Designing an antibody Fv against a PqqD family protein

The target is a bacterial PqqD family protein, or possibly one domain of it: MKKSEVEKSKINLLDLIPVRNIKWEKKEDGLIILFKPKFEHAFFKKYVLPRLKKPYYKIKLDHVGSFTWELCDGSLRVKEVAKNLKDKFGEDVEPLYDRLALFLKSLEKTHLIFYKRQNK

The starting Fv, numbered sequentially along each chain: VH: QVQLVQSGAEVKKPGSSVKVSCKASGYTNFSYYISWVRQAPGQGLEYLGIINPDSGDTNYNEKFKGRVTITADKSTSTAYMELSSLRSEDTAVYYCARHSGFQFYFFPTFSVWGQGTMVTVSS VL: DVVMTQSPLSLPVTLGQPASISCRSSQSLLNDLDFNLLYWFQQRPGQSPRRLIYKGDERASGVPDRFSGSGSGTDFTLKISRVEAEDVGVYYCMQSLQLPLTFGQGTKLEIK

The predicted pose of the binder on its target:
Amino acid sequence: MKKSEVEKSKINLLDLIPVRNIKWEKKEDGLIILFKPKFEHAFFKKYVLPRLKKPYYKIKLDHVGSFTWELCDGSLRVKEVAKNLKDKFGEDVEPLYDRLALFLKSLEKTHLIFYKRQNK
Amino acid sequence: QVQLVQSGAEVKKPGSSVKVSCKASGYTNFSYYISWVRQAPGQGLEYLGIINPDSGDTNYNEKFKGRVTITADKSTSTAYMELSSLRSEDTAVYYCARHSGFQFYFFPTFSVWGQGTMVTVSS
Amino acid sequence: DVVMTQSPLSLPVTLGQPASISCRSSQSLLNDLDFNLLYWFQQRPGQSPRRLIYKGDERASGVPDRFSGSGSGTDFTLKISRVEAEDVGVYYCMQSLQLPLTFGQGTKLEIK
């Protein structure tokens, strides 16, 4: 993929609104656990998954990931999520936009979040 | 300001062990990943392993075959690297480095490095 | 393990002239999001390594704009447009696509 296509993708991402799309919980230490289903295919999800004793993988988010996850409640654009990350962590999250974009794209690709648009 | 301050230089005999400390200073959150990298005199950089201080989960370079142990103590904001069964070729400067992770991909940021700890193994 | 190969290993340069360092990986460093997981580090004499470039082509905070990275997949280049005396040191590429992290052999930059 050409560099210009990557830069255009990042700009378009900043206006999207990430929304959590999976069961999760917050531990007392503030870290987030995600409960990802073991089967994503609709057939297996409908007929196999409910019969499993433990139908989910537990995914433990780190400190930065947990903070980001909580902001993905459908109320903030990615640019606003980025500002909150910069305010909270400063230089420790740089290069922020690239790393945030990569994290969010990973979450979307695995269906842990989706995006909505708000206010044309 | 966040700094990683490592323990002082050590001289060790072959067959012994060394434990290097890496203390986060500047009153920071000790939830960031800490990795260890070494550099033998006149040689390049070599990855030893990494720890997540929150979970205690580690990954080690298999080259060292269980000679490396990485631990973290959140109460003192300190990570440790212990290398056992020391050999002369383990003579190196040992560095710790911090990473601000976004999960699912390991993205080492190397945002802060320790000053390095010289470990000399001589007979 | 991913093998990282740098060339040249020794690079004498006249002050004010450009410098170019090559890094080749044994496999593509593109992840499934099309990011090149390739870093460049600078190590000045007697100092800890310092991050210069991430993603193959993005400068880290505080890195002068005379440093630039380019390349994709398996072939990467670090360029210094005008070498200054403070640029003396060893330069390493590193891949972070998979563990263990692996570094190139280093390129020693010297003023001739």

All structures and outcomes here are computed predictions of the interface, not measurements.

The first design is VH Tyr32Trp/Tyr33Phe, in CDR-H1, with VL Tyr54Lys, in the framework. The starting Fv, our reference until something beats it, cannot be placed reliably on the target, so what its residues touch is unknown. This design is predicted to bind more loosely than the reference. Its placement is also uncertain, and no single edit can be blamed.

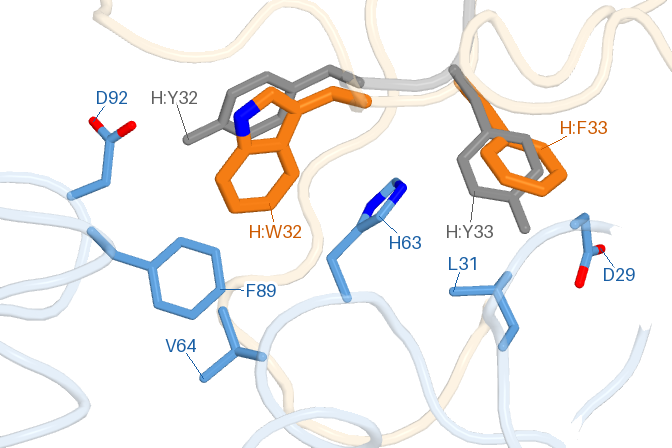
VH Tyr32Trp/Tyr33Phe near target His63, Val64, Phe89 and Asp92 (blue), with the reference overlaid on the new pose, old side chains gray and new ones orange. The close-ups each come from a single predicted structure, whose polar contacts are dashed; some don't hold up in repeat predictions, and the text doesn't count them.

VH Tyr33Phe/Gly101Asn/Thr109Asn removes a hydroxyl from CDR-H1 and adds two amides to CDR-H3. In a word, the prediction is worse. No dependable contacts emerge to explain why.

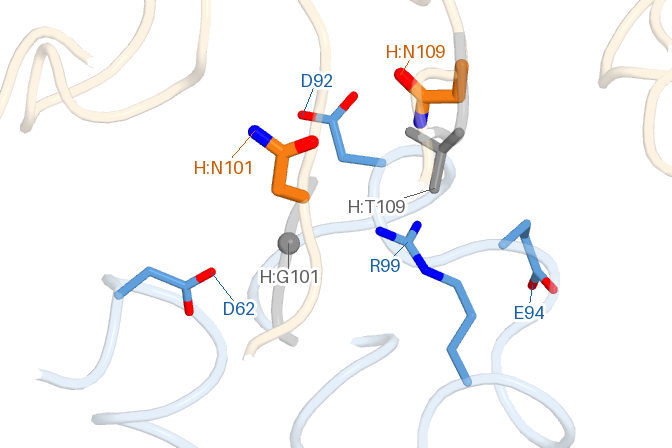
VH Gly101Asn/Thr109Asn with target Asp62, Asp92, Glu94 and Arg99.

VH Phe102Lys trades an aromatic ring in CDR-H3 for a flexible, positively charged side chain. The target is expected to find this Fv a looser partner. The pose stays unresolved, but the loss suggests that this position prefers a hydrophobic residue.

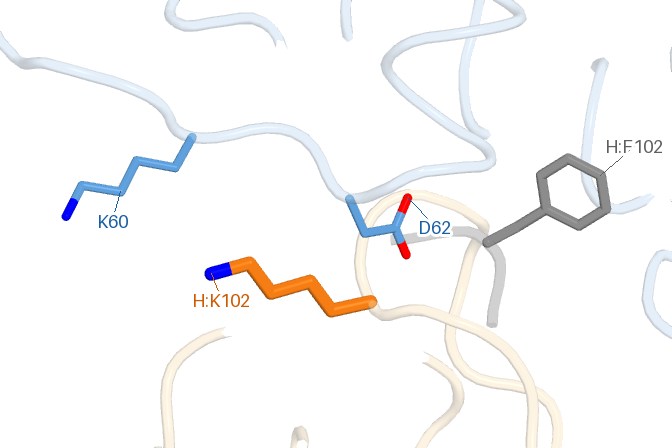
VH Phe102Lys near target Lys60 and Asp62, with the reference overlaid.

VH Tyr32Leu puts a smaller aliphatic side chain in CDR-H1. Once it is made, the Fv is predicted to grip more loosely than the reference. The ring or its hydroxyl may matter, though the model is too uncertain to say which.

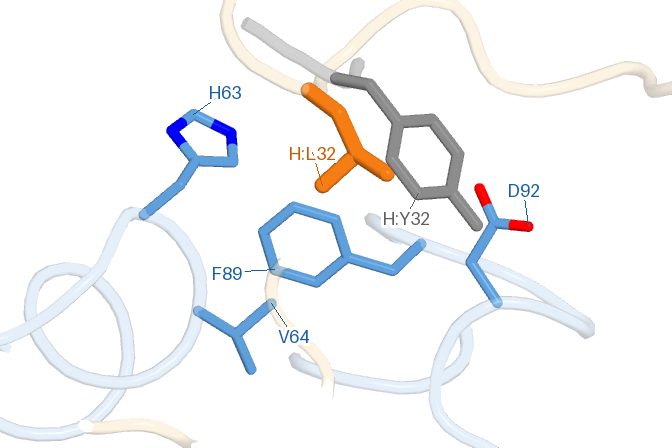
VH Tyr32Leu near target His63, Val64, Phe89 and Asp92, with the reference overlaid.

VL Phe35Val shrinks a hydrophobic residue in CDR-L1. Its computed effect is to leave binding about as it is, and the edit is not kept. The valine rests against target Asp98, and the ring appears dispensable.

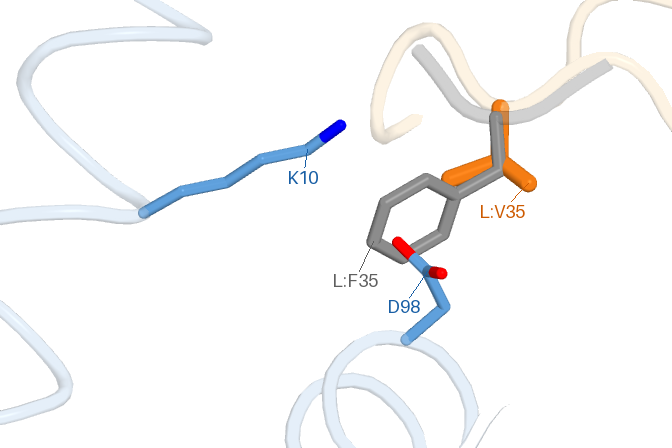
VL Phe35Val near target Lys10 and Asp98, with the reference overlaid.

VH Ser100Pro removes a hydroxyl and constrains the CDR-H3 backbone. Compared with the reference, it shows no real change in predicted affinity, so serine stays. There is still no trustworthy pose, but the hydroxyl seems to contribute little.

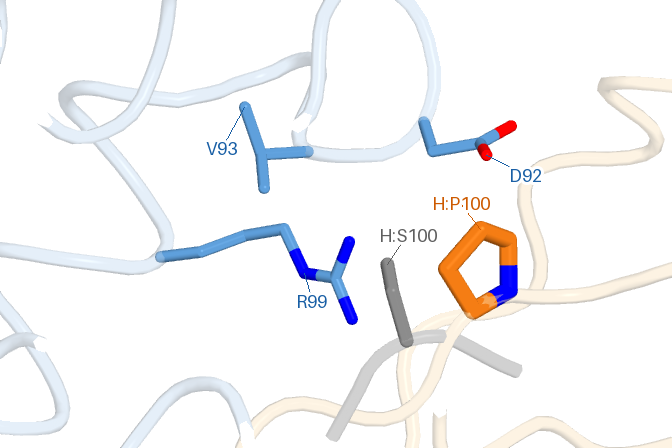
VH Ser100Pro with target Asp92, Val93 and Arg99.

VH Tyr33Thr/Phe102Leu with VL Phe35Tyr takes rings out of CDR-H1 and CDR-H3 and adds a hydroxyl to CDR-L1. Modelled binding is looser than for the reference. Lost aromatic surface could be responsible, but the edits come together and their contacts are unknown.

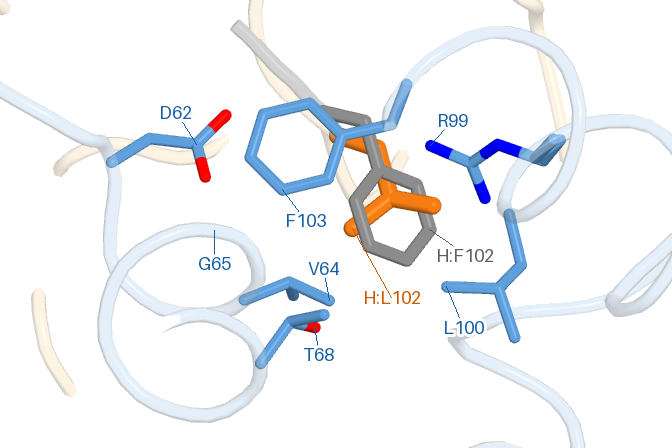
VH Phe102Leu with target Val64, Arg99, Leu100 and Phe103.

VH Phe104Val replaces another CDR-H3 ring with a short, branched side chain. The prediction, summed up in a word, is worse. Without a reliable pose, we can only infer that valine offers too little reach or surface.

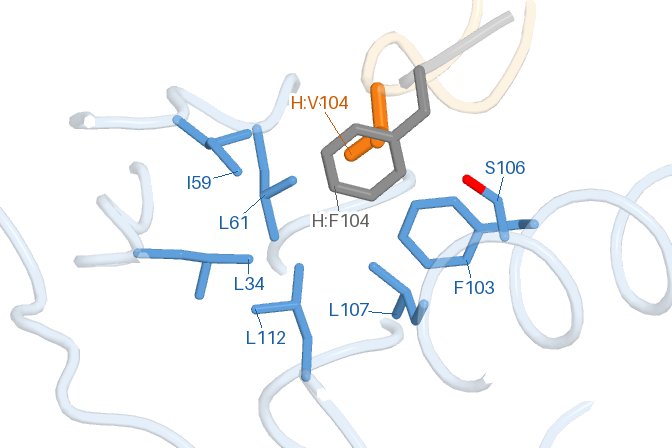
VH Phe104Val with target Ile59, Phe103, Ser106 and Leu107.

VH Phe104His puts a smaller, more polar ring at the same position. The target is predicted to find this an essentially unchanged partner, and phenylalanine stays. Contacts remain uncertain, but the contrast with valine suggests that a flat ring matters more than hydrophobicity alone.

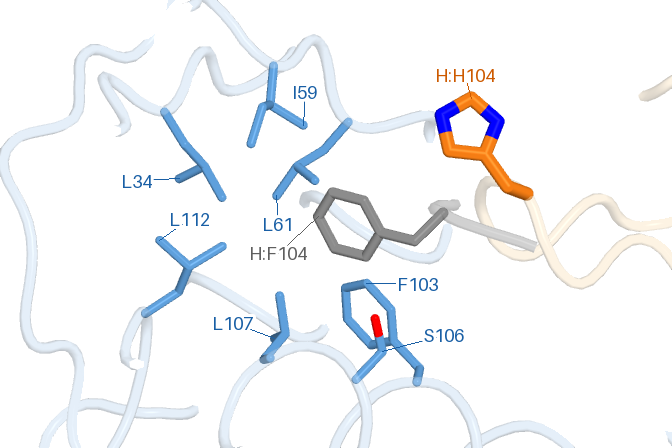
VH Phe104His with target Ile59, Phe103, Ser106 and Leu107.

VH Ser31Glu/Ser100Asp with VL Asn31Leu adds negative charges to CDR-H1 and CDR-H3 and a nonpolar side chain to CDR-L1. With these edits made, the expected grip is looser than that of the reference. No settled pose reveals which edit is costly.

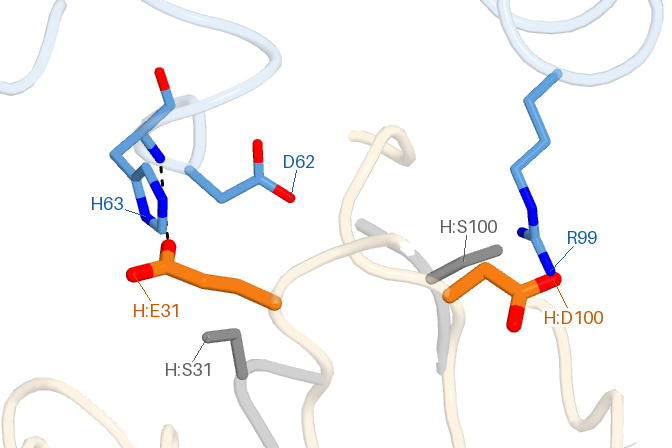
VH Ser31Glu/Ser100Asp near target Asp62, His63 and Arg99, with the reference overlaid.

VH Tyr33Asn exchanges a CDR-H1 ring for a small amide. What this does to predicted binding is weaken it. The tyrosine might support the shape of the binding loops, although there are no reliable contacts to confirm that.

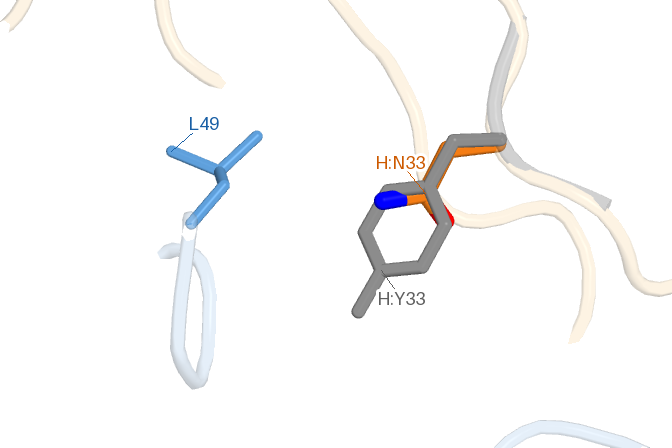
VH Tyr33Asn with target Leu49, with the reference overlaid.

VH Asp54Ser/Phe102Glu/Thr109Glu removes an acid from CDR-H2 and introduces two in CDR-H3. Against the reference, this design shows a computed loss of affinity. Its pose is doubtful and the edits are inseparable, but the result fits the earlier losses when VH Phe102 is replaced.

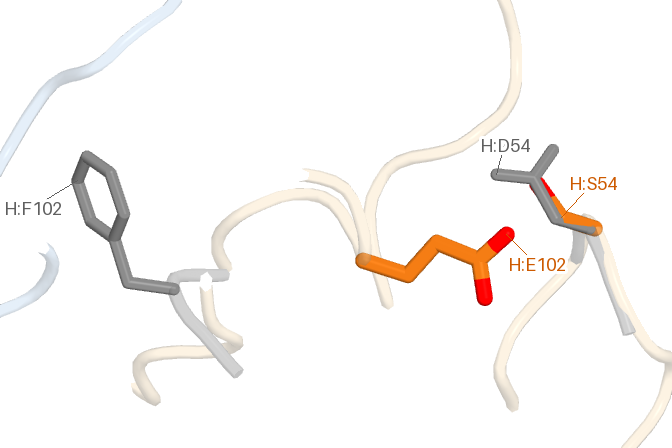
VH Asp54Ser/Phe102Glu with the reference overlaid and no target residue near enough to draw.

VH Ser100Leu puts a larger, hydrophobic side chain in CDR-H3, in place of a serine with no known partners. The Fv is predicted to bind far more tightly, and it becomes the reference. The model now has a defined pose, in which the leucine nestles against target Val64, Phe89, Asp92 and Val93 while its backbone hydrogen-bonds to target Arg99. Leucine probably anchors the loop by filling a largely nonpolar patch. That would explain why the compact proline brings no gain, and it is consistent with the poor showing of the design that carries aspartate here.

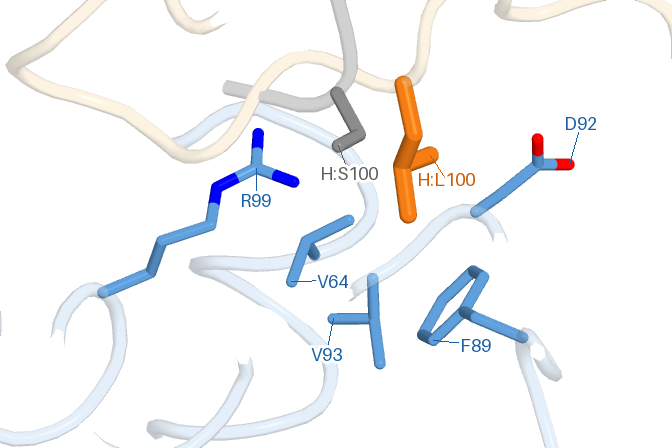
VH Ser100Leu with target Val64, Phe89, Asp92, Val93 and Arg99.

On this reference comes VH Gly101Asn with VL Phe35Thr/Ala60Ser. Beforehand, VH Gly101 only grazes target Asp62, Val64 and Arg99, VL Phe35 lies against target Asp98 and Leu102, and VL Ala60, in CDR-L2, just brushes target Glu91. In a word, the prediction is better, and this design becomes the reference.

VH Asn101 now hydrogen-bonds to target Asp62. VL Thr35 gives up target Leu102 but still meets Asp98 and adds a hydrogen bond to it, while VL Ser60 remains marginal. Elsewhere, the VH Ser31 backbone gains a hydrogen bond to target His63, and VL Leu33 settles against target Asp98. VH Tyr32 loses its packing with target Asp92, and VL Glu58 no longer sits close to the like charge of target Asp98.

Giving the target's carboxylates hydrogen-bond donors and easing repulsion plausibly explains the gain, but no edit can be credited alone. VH Gly101Asn also appears in an earlier design predicted to be weaker, so its value may depend on the edits around it.

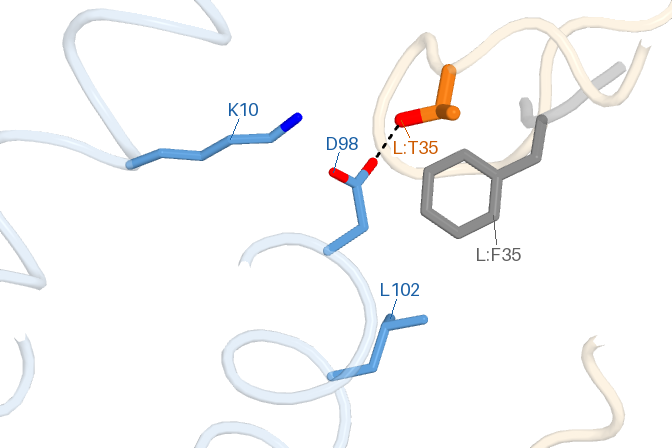
VL Phe35Thr with target Lys10, Asp98 and Leu102.

The best design overall carries VH Ser100Leu/Gly101Asn and VL Phe35Thr/Ala60Ser. It is predicted to bind far better than the starting Fv, with moderate confidence in the modelled interface.

Its sequence is: VH: QVQLVQSGAEVKKPGSSVKVSCKASGYTNFSYYISWVRQAPGQGLEYLGIINPDSGDTNYNEKFKGRVTITADKSTSTAYMELSSLRSEDTAVYYCARHLNFQFYFFPTFSVWGQGTMVTVSS VL: DVVMTQSPLSLPVTLGQPASISCRSSQSLLNDLDTNLLYWFQQRPGQSPRRLIYKGDERSSGVPDRFSGSGSGTDFTLKISRVEAEDVGVYYCMQSLQLPLTFGQGTKLEIK

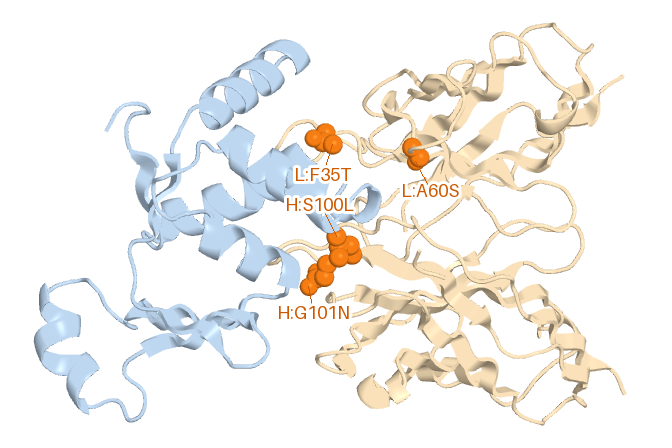
The whole final complex, with the target pale blue, the Fv pale orange and the side chains that differ from the start as orange spheres.

Against this target, the predictions favor a hydrophobic CDR-H3 laid against a mostly helical surface. The clearest preference is for leucine at VH 100, beside target Val64, Phe89 and Val93. Phenylalanine is favored at VH 102, where it meets target Val64, Leu85, Arg99, Leu100 and Phe103. VH 104 appears to want a ring, against target Ile59, Phe103, Ser106 and Leu107.

Around that core, the predictions favor polar partners for the target's acids: VH Asn101 for Asp62 and VL Thr35 for Asp98, supported only as part of a group, and VH Tyr32, which hydrogen-bonds to Asp92. The model also shows salt bridges from VH Arg98, VL Arg51 and VL Lys55 to target Asp92, Glu91 and Asp98 respectively, though no edit tests them.

The predictions argue against charge at VH 102, a short aliphatic residue at VH 104, and smaller, nonaromatic replacements for VH Tyr32 or Tyr33. More tentatively, they also disfavor adding acids to CDR-H3, whose binding site is already flanked by target Asp62 and Asp92.